# Nanobody edits against an Actinomycetes tautomerase domain protein

The target is a 4-oxalocrotonate tautomerase domain-containing protein from Actinomycetes.

Target sequence: MPHVTVHLCEDLLDDDSSRAIIHHLTEAVAGVAGGWARPLVVVELFGVPRAHWGLGGTPAVEHVANVTLAVRDRAFDDSVIPDAAARFIAAITDGMLAALGEGIRKNLNVLTLGVPSGRSGVGGEVATWDSTTPSPVP

Starting nanobody, numbered sequentially rather than by an antibody scheme: EVQLVESGGGLVQPGGSLTLSCAASGFTLSDYINAWYRQAPGKKRELVAFITHDGYKNYMDSVKGRFTISRDNAKNSVYLQMNSLRAEDTAVYYCAALSFDDDPGSWGQGTLVTVSS

Predicted complex (target, then binder):
């Protein structure tokens, strides 16, 4: 399950921008990963007051946004998706600019995290994966 | 109701050619990475080739230059063109649809390829 976490200055968030960010980031991830991902992309938005956004030891004076994508680490295997990290960063950047405008470009940070097999879980069950053994038909 | 059905296998002499087909139902094949695997008796299933949702292709070293993977989105099907077949290519061939979050998770019966004089 691709998980997208956005922290941004809270004054950038309203009903319209939140819907736009969710939509454009969902499409950005699905465009790189494949259509299978679209219904599974989780986007969480966190507004941060500027006084709570430290930069170099002082509160930020410009609009800032950070986006973190967490996916299973095989997504970053170049033999599976060539240049996946670069493609995710570009697509996510374009999605955020489509939602918020060009003005945040220089203050928009994107991180991509690959989660190893055995390092995530749902409902207390550890998730593992192996590209060579899909489950048989029941 | 997710189903992958392989076909096109048979008996062929060394140096011969075969085209394998895989038809998908219950889901859109091009939303996933589409892969061919093979399994010889007593051996582990191994990845032979794959094609990504956006058309990037990759092959195991021993089949590069001899095998070509392709996809026809209108027919919801993926193909493996196998040329210059060798005895070592003898196996049951399976197709699969893969993602890096979950495999959609069906194996069919496969299609047997036998390369023998």
């Amino acid at each position: 399950m691709p998980h997208v976490t956005v922290h941004l200055c809270e004054d950038l968030l309203d009903d319209d921008s939140s819907r736009a960010i969710i939509h454009h980031l969902t499409e950005a991830v699905a465009g790189v990963a494949g259509g299978w991902a679209r219904p599974l992309v989780v986007v969480e938005l966190f507004g941060v007051p500027r006084a709570h956004w430290g930069l170099g030891g002082t509160p930020a004076v410009e609009h800032v946004a950070n986006v973190t994508l967490a996916v299973r680490d095989r997504a970053f295997d170049d033999s599976v998706i060539p240049d996946a990290a670069a493609r995710f960063i570009a697509a996510i950047t374009d999605g955020m600019l489509a939602a918020l405008g060009e003005g945040i470009r220089k203050n928009l940070n994107v991180l991509t995290l690959g989660v190893p097999s055995g390092r995530s879980g749902v409902g207390g069950e550890v998730a593992t994966w192996d590209s060579t053994t899909p489950s048989p038909v029941p | 109701e997710v189903q992958l059905v392989e076909s096109g296998g048979g008996l062929v002499q060394p140096g011969g050619s075969l085209t394998l087909s895989c038809a998908a139902s219950g889901f859109t094949l091009s939303d996933y990475i589409n892969a061919w695997y093979r399994q010889a008796p007593g051996k582990k299933r191994e990845l032979v080739a794959f094609i990504t949702h956006d058309g990037y292709k990759n092959y195991m070293d021993s089949v590069k230059g001899r095998f070509t993977i392709s996809r026809d989105n209108a027919k919801n099907s993926v193909y493996l063109q196998m040329n210059s077949l060798r005895a070592e290519d003898t196996a049951v061939y399976y197709c699969a649809a893969l993602s890096f979050d979950d495999d959609p998770g069906s194996w069919g019966q496969g299609t047997l390829v036998t390369v023998s004089s």

All structures and binding outcomes described here are computed, not measured.

## Step 1: Thr52Asn

Thr52Asn, in CDR2, greatly improves predicted binding. Threonine only grazes target Val80, whereas asparagine hydrogen-bonds to that residue's backbone. The longer amide side chain probably reaches a group in the target loop that a short hydroxyl cannot. This variant becomes the parent, the design on which further edits are made.

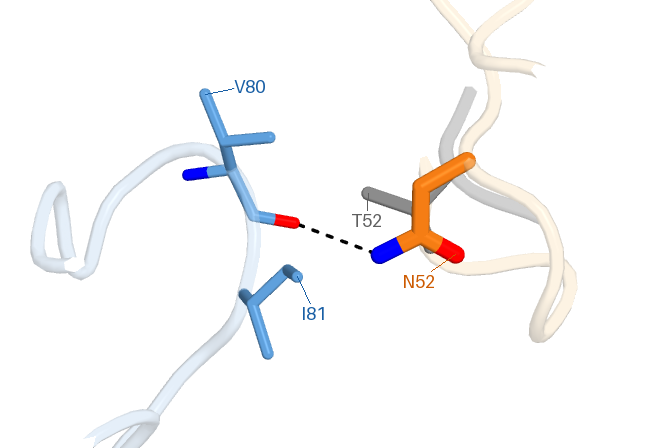
Thr52Asn beside target Val80 and Ile81, with the old side chain gray, the new one orange and target residues blue. These views use one predicted model apiece and draw its polar contacts as dashes; a bond that most other predictions lack is treated as absent in the text.

## Step 2: Phe100Ile

The CDR3 edit Phe100Ile is predicted to be helpful and is carried forward. Isoleucine keeps the packing against target Trp36 and Ala75 and the backbone hydrogen bond to Arg74, but gives up packing on Ala33, Arg74 and Ile81. Elsewhere, binder Tyr37 and Leu47 gain contacts with target Pro138 and Pro136, respectively. The benefit may come from this framework grip on the target's tail, since the local losses do not explain it.

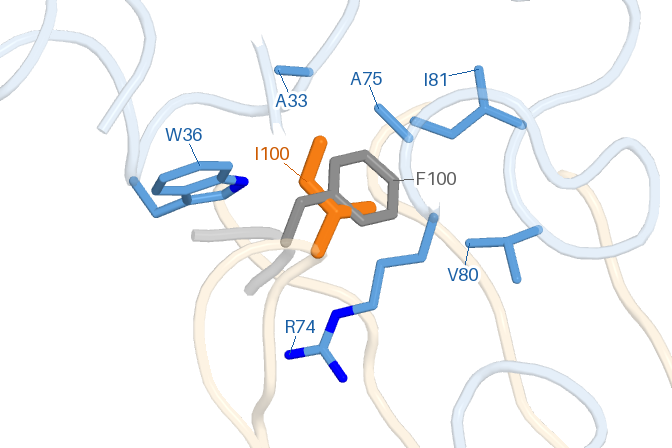
Phe100Ile among target Ala33, Trp36, Arg74, Ala75 and Ile81.

## Step 3: Ile100Trp

With Ile100Trp, the nanobody is predicted to bind much more weakly, so isoleucine stays. Tryptophan retains the parent's local contacts and adds target Ala33, Ile81 and Phe88, while binder Tyr56 picks up target Val80. However, the framework contacts gained in step 2 disappear. The bulky indole may shift the binder away from the target's tail.

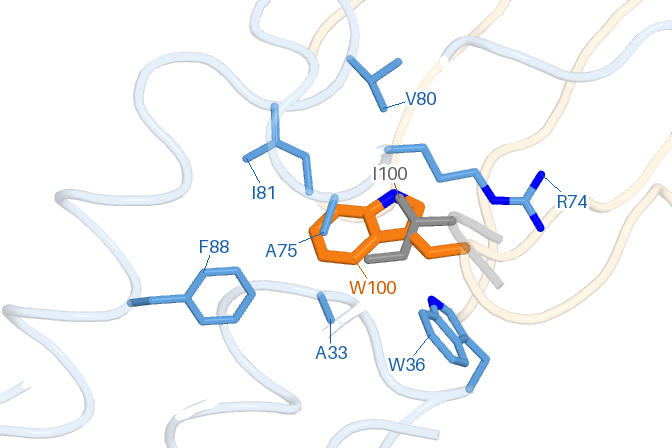
Ile100Trp with target Ala33, Trp36, Ala75, Ile81 and Phe88.

## Step 4: Asp54Leu, Ser99Trp and Asp101Lys

Together, Asp54Leu, Ser99Trp and Asp101Lys have a strongly negative predicted effect and are dropped. The variant cannot be placed reliably on the target. In the parent, Asp54 and Asp101 form salt bridges with target Arg87 and Arg72, respectively, and binder Ser99 rests against target Trp36. Lost charge pairing, repulsion of the lysine and crowding by the new tryptophan are all plausible causes.

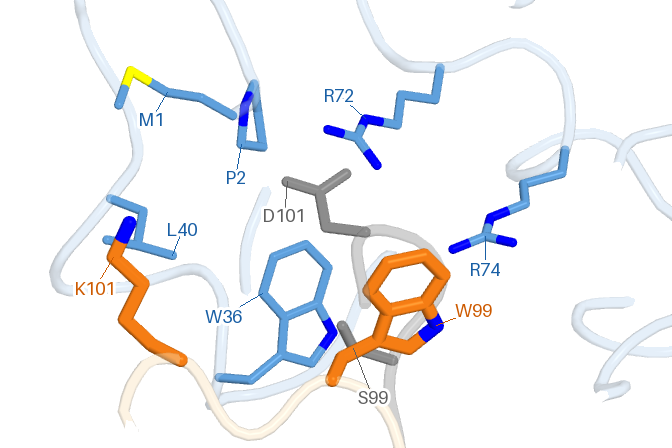
Asp101Lys and Ser99Trp, overlaid on the parent's pose, near target Met1, Trp36, Arg72 and Arg74.

## Step 5: Asn52Ser

Asn52Ser reduces predicted binding, and the parent is kept. Serine loses the hydrogen bond to the target Val80 backbone, and a new contact between binder Ile33 and target Thr133 does not compensate. Like the original threonine, serine appears too short to make the bond.

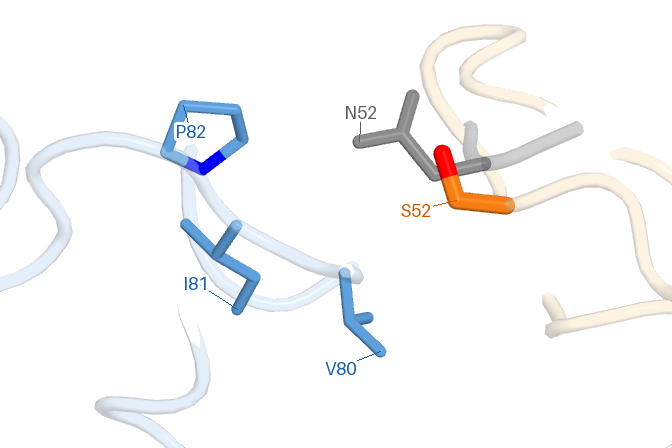
Asn52Ser next to target Val80, Ile81 and Pro82.

## Step 6: Asp101Glu

Predicted binding is essentially unchanged by Asp101Glu in CDR3. Glutamate preserves the salt bridge with target Arg72, the hydrogen bond to the Met1 backbone and the packing on Trp36. It adds packing on target Met1 and Arg72 but loses a backbone hydrogen bond to Arg74. The site seems to accept an acid of either length, and aspartate is retained.

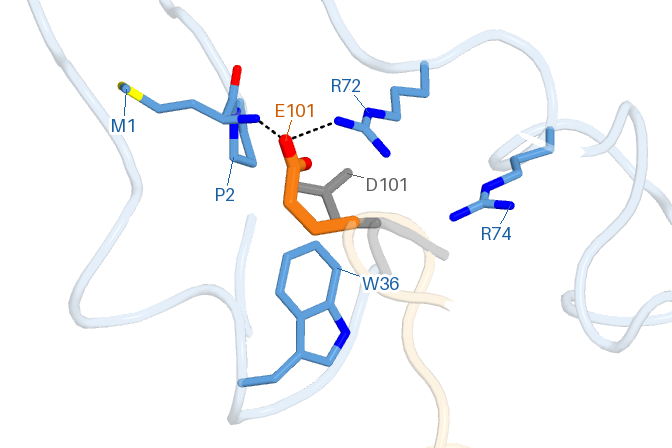
Asp101Glu with target Met1, Trp36, Arg72 and Arg74.

## Step 7: Asn52Ser, Asn58Ser and Ile100Thr

The combination of Asn52Ser, Asn58Ser and Ile100Thr is predicted to be harmful and is not adopted. The serines at binder positions 52 and 58 lose hydrogen bonds to the backbone of target Val80 and Ser79, respectively. The more polar threonine sits against target Arg74 and Ala75 but no longer against Trp36. Asn52Ser is unfavorable alone, so the contribution of the other edits is unclear.

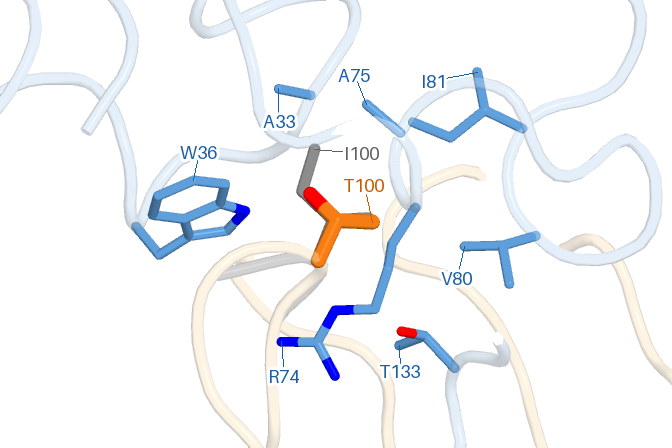
Ile100Thr beside target Trp36, Arg74 and Ala75.

## Step 8: Asp31Leu

Asp31Leu, in CDR1, sharply reduces predicted binding and is discarded. The parent's Asp31 lies against target Gly35 and forms main-chain hydrogen bonds with Gly35 and Trp36, both in a helix. Leucine could in principle make the same bonds, yet no dependable binding mode emerges. The contacts do not explain the loss.

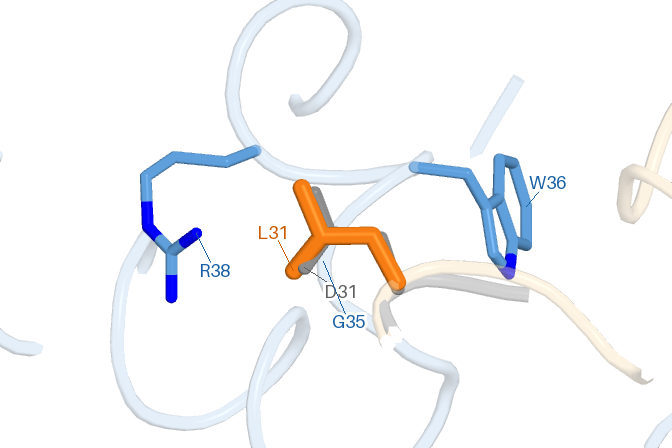
Asp31Leu, superimposed on the parent's pose, near target Gly35, Trp36 and Arg38.

## Step 9: Tyr56Asn, Ser99Arg and Asp102Ser

A variant carrying Tyr56Asn, Ser99Arg and Asp102Ser is predicted to bind far more weakly, and the parent stands. The variant's placement is uncertain. In the parent, Tyr56 contacts target Ser79 and Pro82, Ser99 meets target Trp36, and Asp102 only brushes target Arg74. A more positive CDR3 may suit this arginine-bearing surface poorly, although losing the tyrosine ring could also matter.

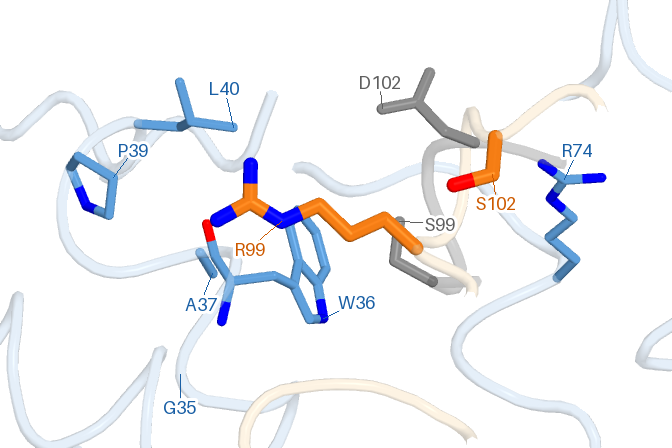
Ser99Arg and Asp102Ser, laid onto the parent's pose, with target Trp36, Leu40 and Arg74.

## Step 10: Asp31Phe

The predicted effect of Asp31Phe is strongly negative, so aspartate remains. No convincing complex is obtained, leaving the parent's backbone pairing with target Gly35 and Trp36 in doubt. An aromatic side chain is evidently no better a substitute here than an aliphatic one.

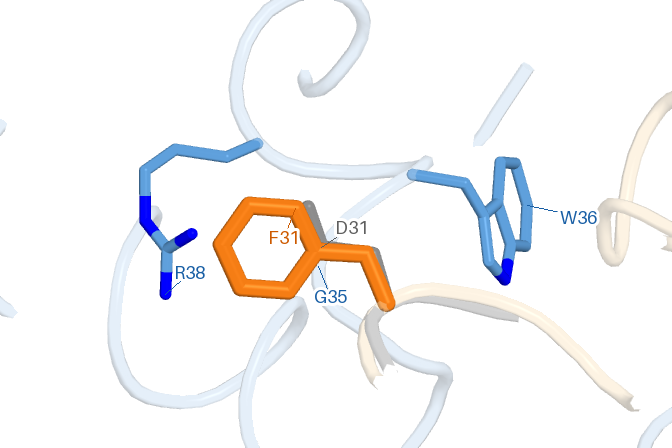
Asp31Phe, overlaid on the parent's pose, beside target Gly35, Trp36 and Arg38.

## Step 11: Tyr56Leu, Ile100Phe and Pro104Ala

Tyr56Leu, Ile100Phe and Pro104Ala jointly improve predicted binding, giving a new parent. Binder Leu56 still packs against target Pro82 but not Ser79. The restored Phe100 keeps target Trp36 and Ala75 and adds packing on Ala33, Arg74, Val80, Ile81 and Thr133. Binder position 104 has no persistent contact before or after. Elsewhere, binder Ile33 gains target Thr133, and binder Asn58 loses its hydrogen bond to target Ser79.

No single edit can be credited. Because isoleucine outperforms phenylalanine in step 2, the gain may come from the accompanying edits or from their influence on how the ring fits.

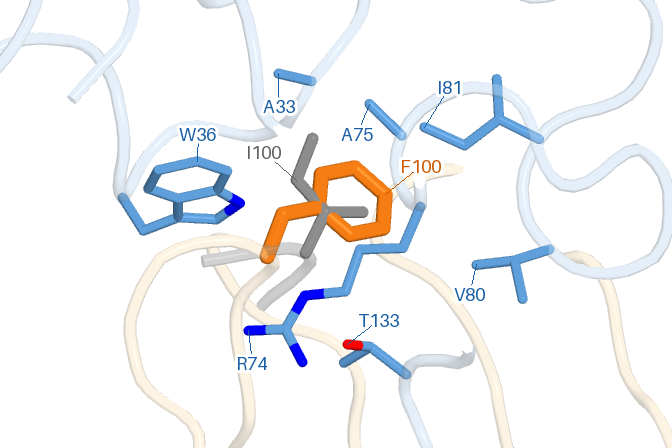
Ile100Phe among target Ala33, Trp36, Arg74, Ala75, Val80, Ile81 and Thr133.

## Step 12: Tyr32Gly, Ile33Gln and Phe100Asp

Predicted binding is greatly reduced by Tyr32Gly, Ile33Gln and Phe100Asp, which are not kept. The variant has no well-defined position on the target. In the parent, Tyr32 leans on target Trp36, Ile33 contacts target Val80, Thr133 and Pro134, and Phe100 occupies a largely nonpolar pocket. The edits probably strip away hydrophobic packing while placing a charge where it is costly to bury.

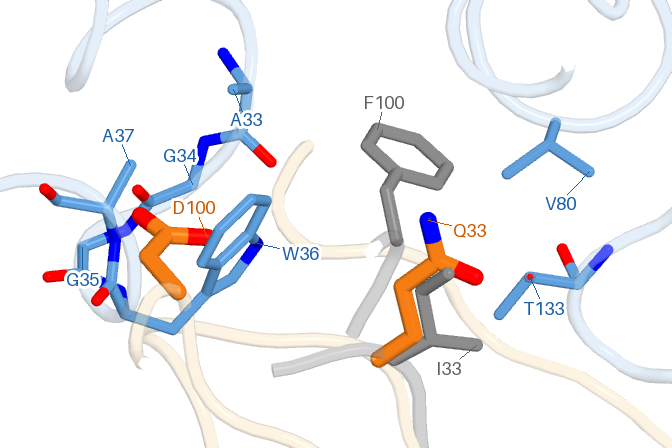
Phe100Asp and Ile33Gln, superimposed on the parent's pose, with target Ala33, Trp36, Val80 and Thr133.

## Step 13: Tyr32Glu, Leu56His and Asp101Thr

Combining Tyr32Glu, Leu56His and Asp101Thr is predicted to be very harmful, and the parent is retained. The modelled complex is too uncertain to show new contacts. Threonine cannot form the salt bridge with target Arg72, and the other edits put more polar groups at positions that packed against target Trp36 and Pro82. Any of these could contribute.

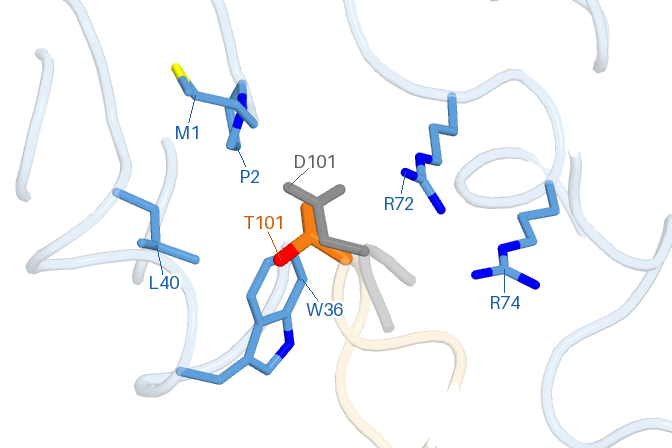
Asp101Thr, laid onto the parent's pose, near target Met1, Trp36, Arg72 and Arg74.

## Step 14: Asp101Ile

Asp101Ile alone has a large negative predicted effect and is rejected. Aspartate engages target Met1, Trp36 and Arg72, whereas the isoleucine variant finds no reliable binding mode. Since glutamate is tolerated in step 6, the carboxylate is probably the important feature.

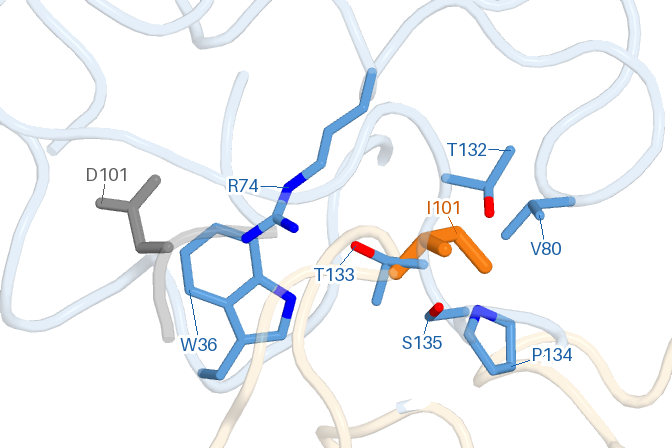
Asp101Ile, overlaid on the parent's pose, with target Trp36, Arg74, Val80 and Thr133.

## Step 15: Asp31Gly

With Asp31Gly, the design is predicted to bind much more weakly, and the edit is dropped. The arrangement against target Gly35 and Trp36 can no longer be assigned with confidence. Bulk alone cannot explain the results at binder position 31, as glycine, leucine and phenylalanine all fare poorly. Aspartate may supply a useful charge or support the shape of CDR1.

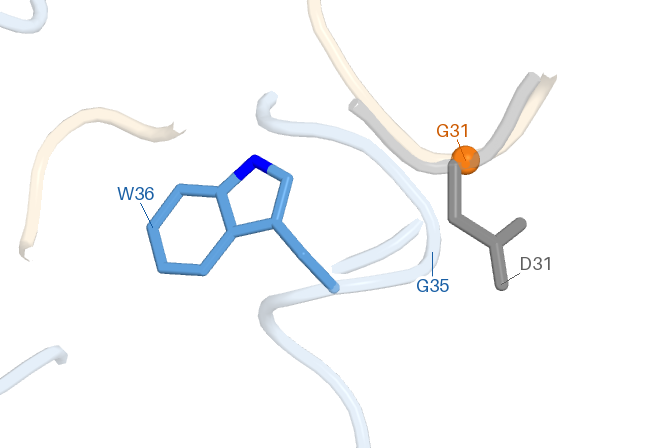
Asp31Gly beside target Gly35 and Trp36.

## The final design and what the target favors

The best design comes from step 11 and is predicted to bind far more tightly than the starting nanobody. Its net edits are Thr52Asn, Tyr56Leu and Pro104Ala.

Final sequence: EVQLVESGGGLVQPGGSLTLSCAASGFTLSDYINAWYRQAPGKKRELVAFINHDGLKNYMDSVKGRFTISRDNAKNSVYLQMNSLRAEDTAVYYCAALSFDDDAGSWGQGTLVTVSS

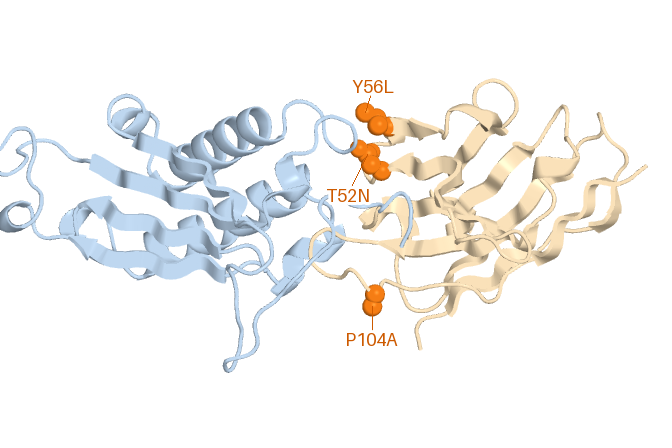
The final complex, with the target pale blue, the binder pale orange and side chains that differ from the start as orange spheres.

The predictions favor a binder with an acid at position 101 to pair with target Arg72, asparagine at 52 to reach the target Val80 backbone, and aspartate at 31 beside target Gly35 and Trp36. Position 100 suits isoleucine or phenylalanine against target Trp36 and Ala75. Binder Tyr32, Ile33 and Leu56 supply packing, Ser99 lies against target Trp36, and Asp54 pairs with target Arg87, although these positions are tested only in combinations. Binder Tyr37, Leu47 and Trp107, all unedited, hold the target's proline-rich tail.

The predictions disfavor tryptophan at binder position 100, short hydroxyl side chains at 52, loss of the acid at 101, and glycine or large hydrophobic residues at 31. Less directly, they argue against adding positive charge to CDR3 or making the hydrophobic contact positions polar.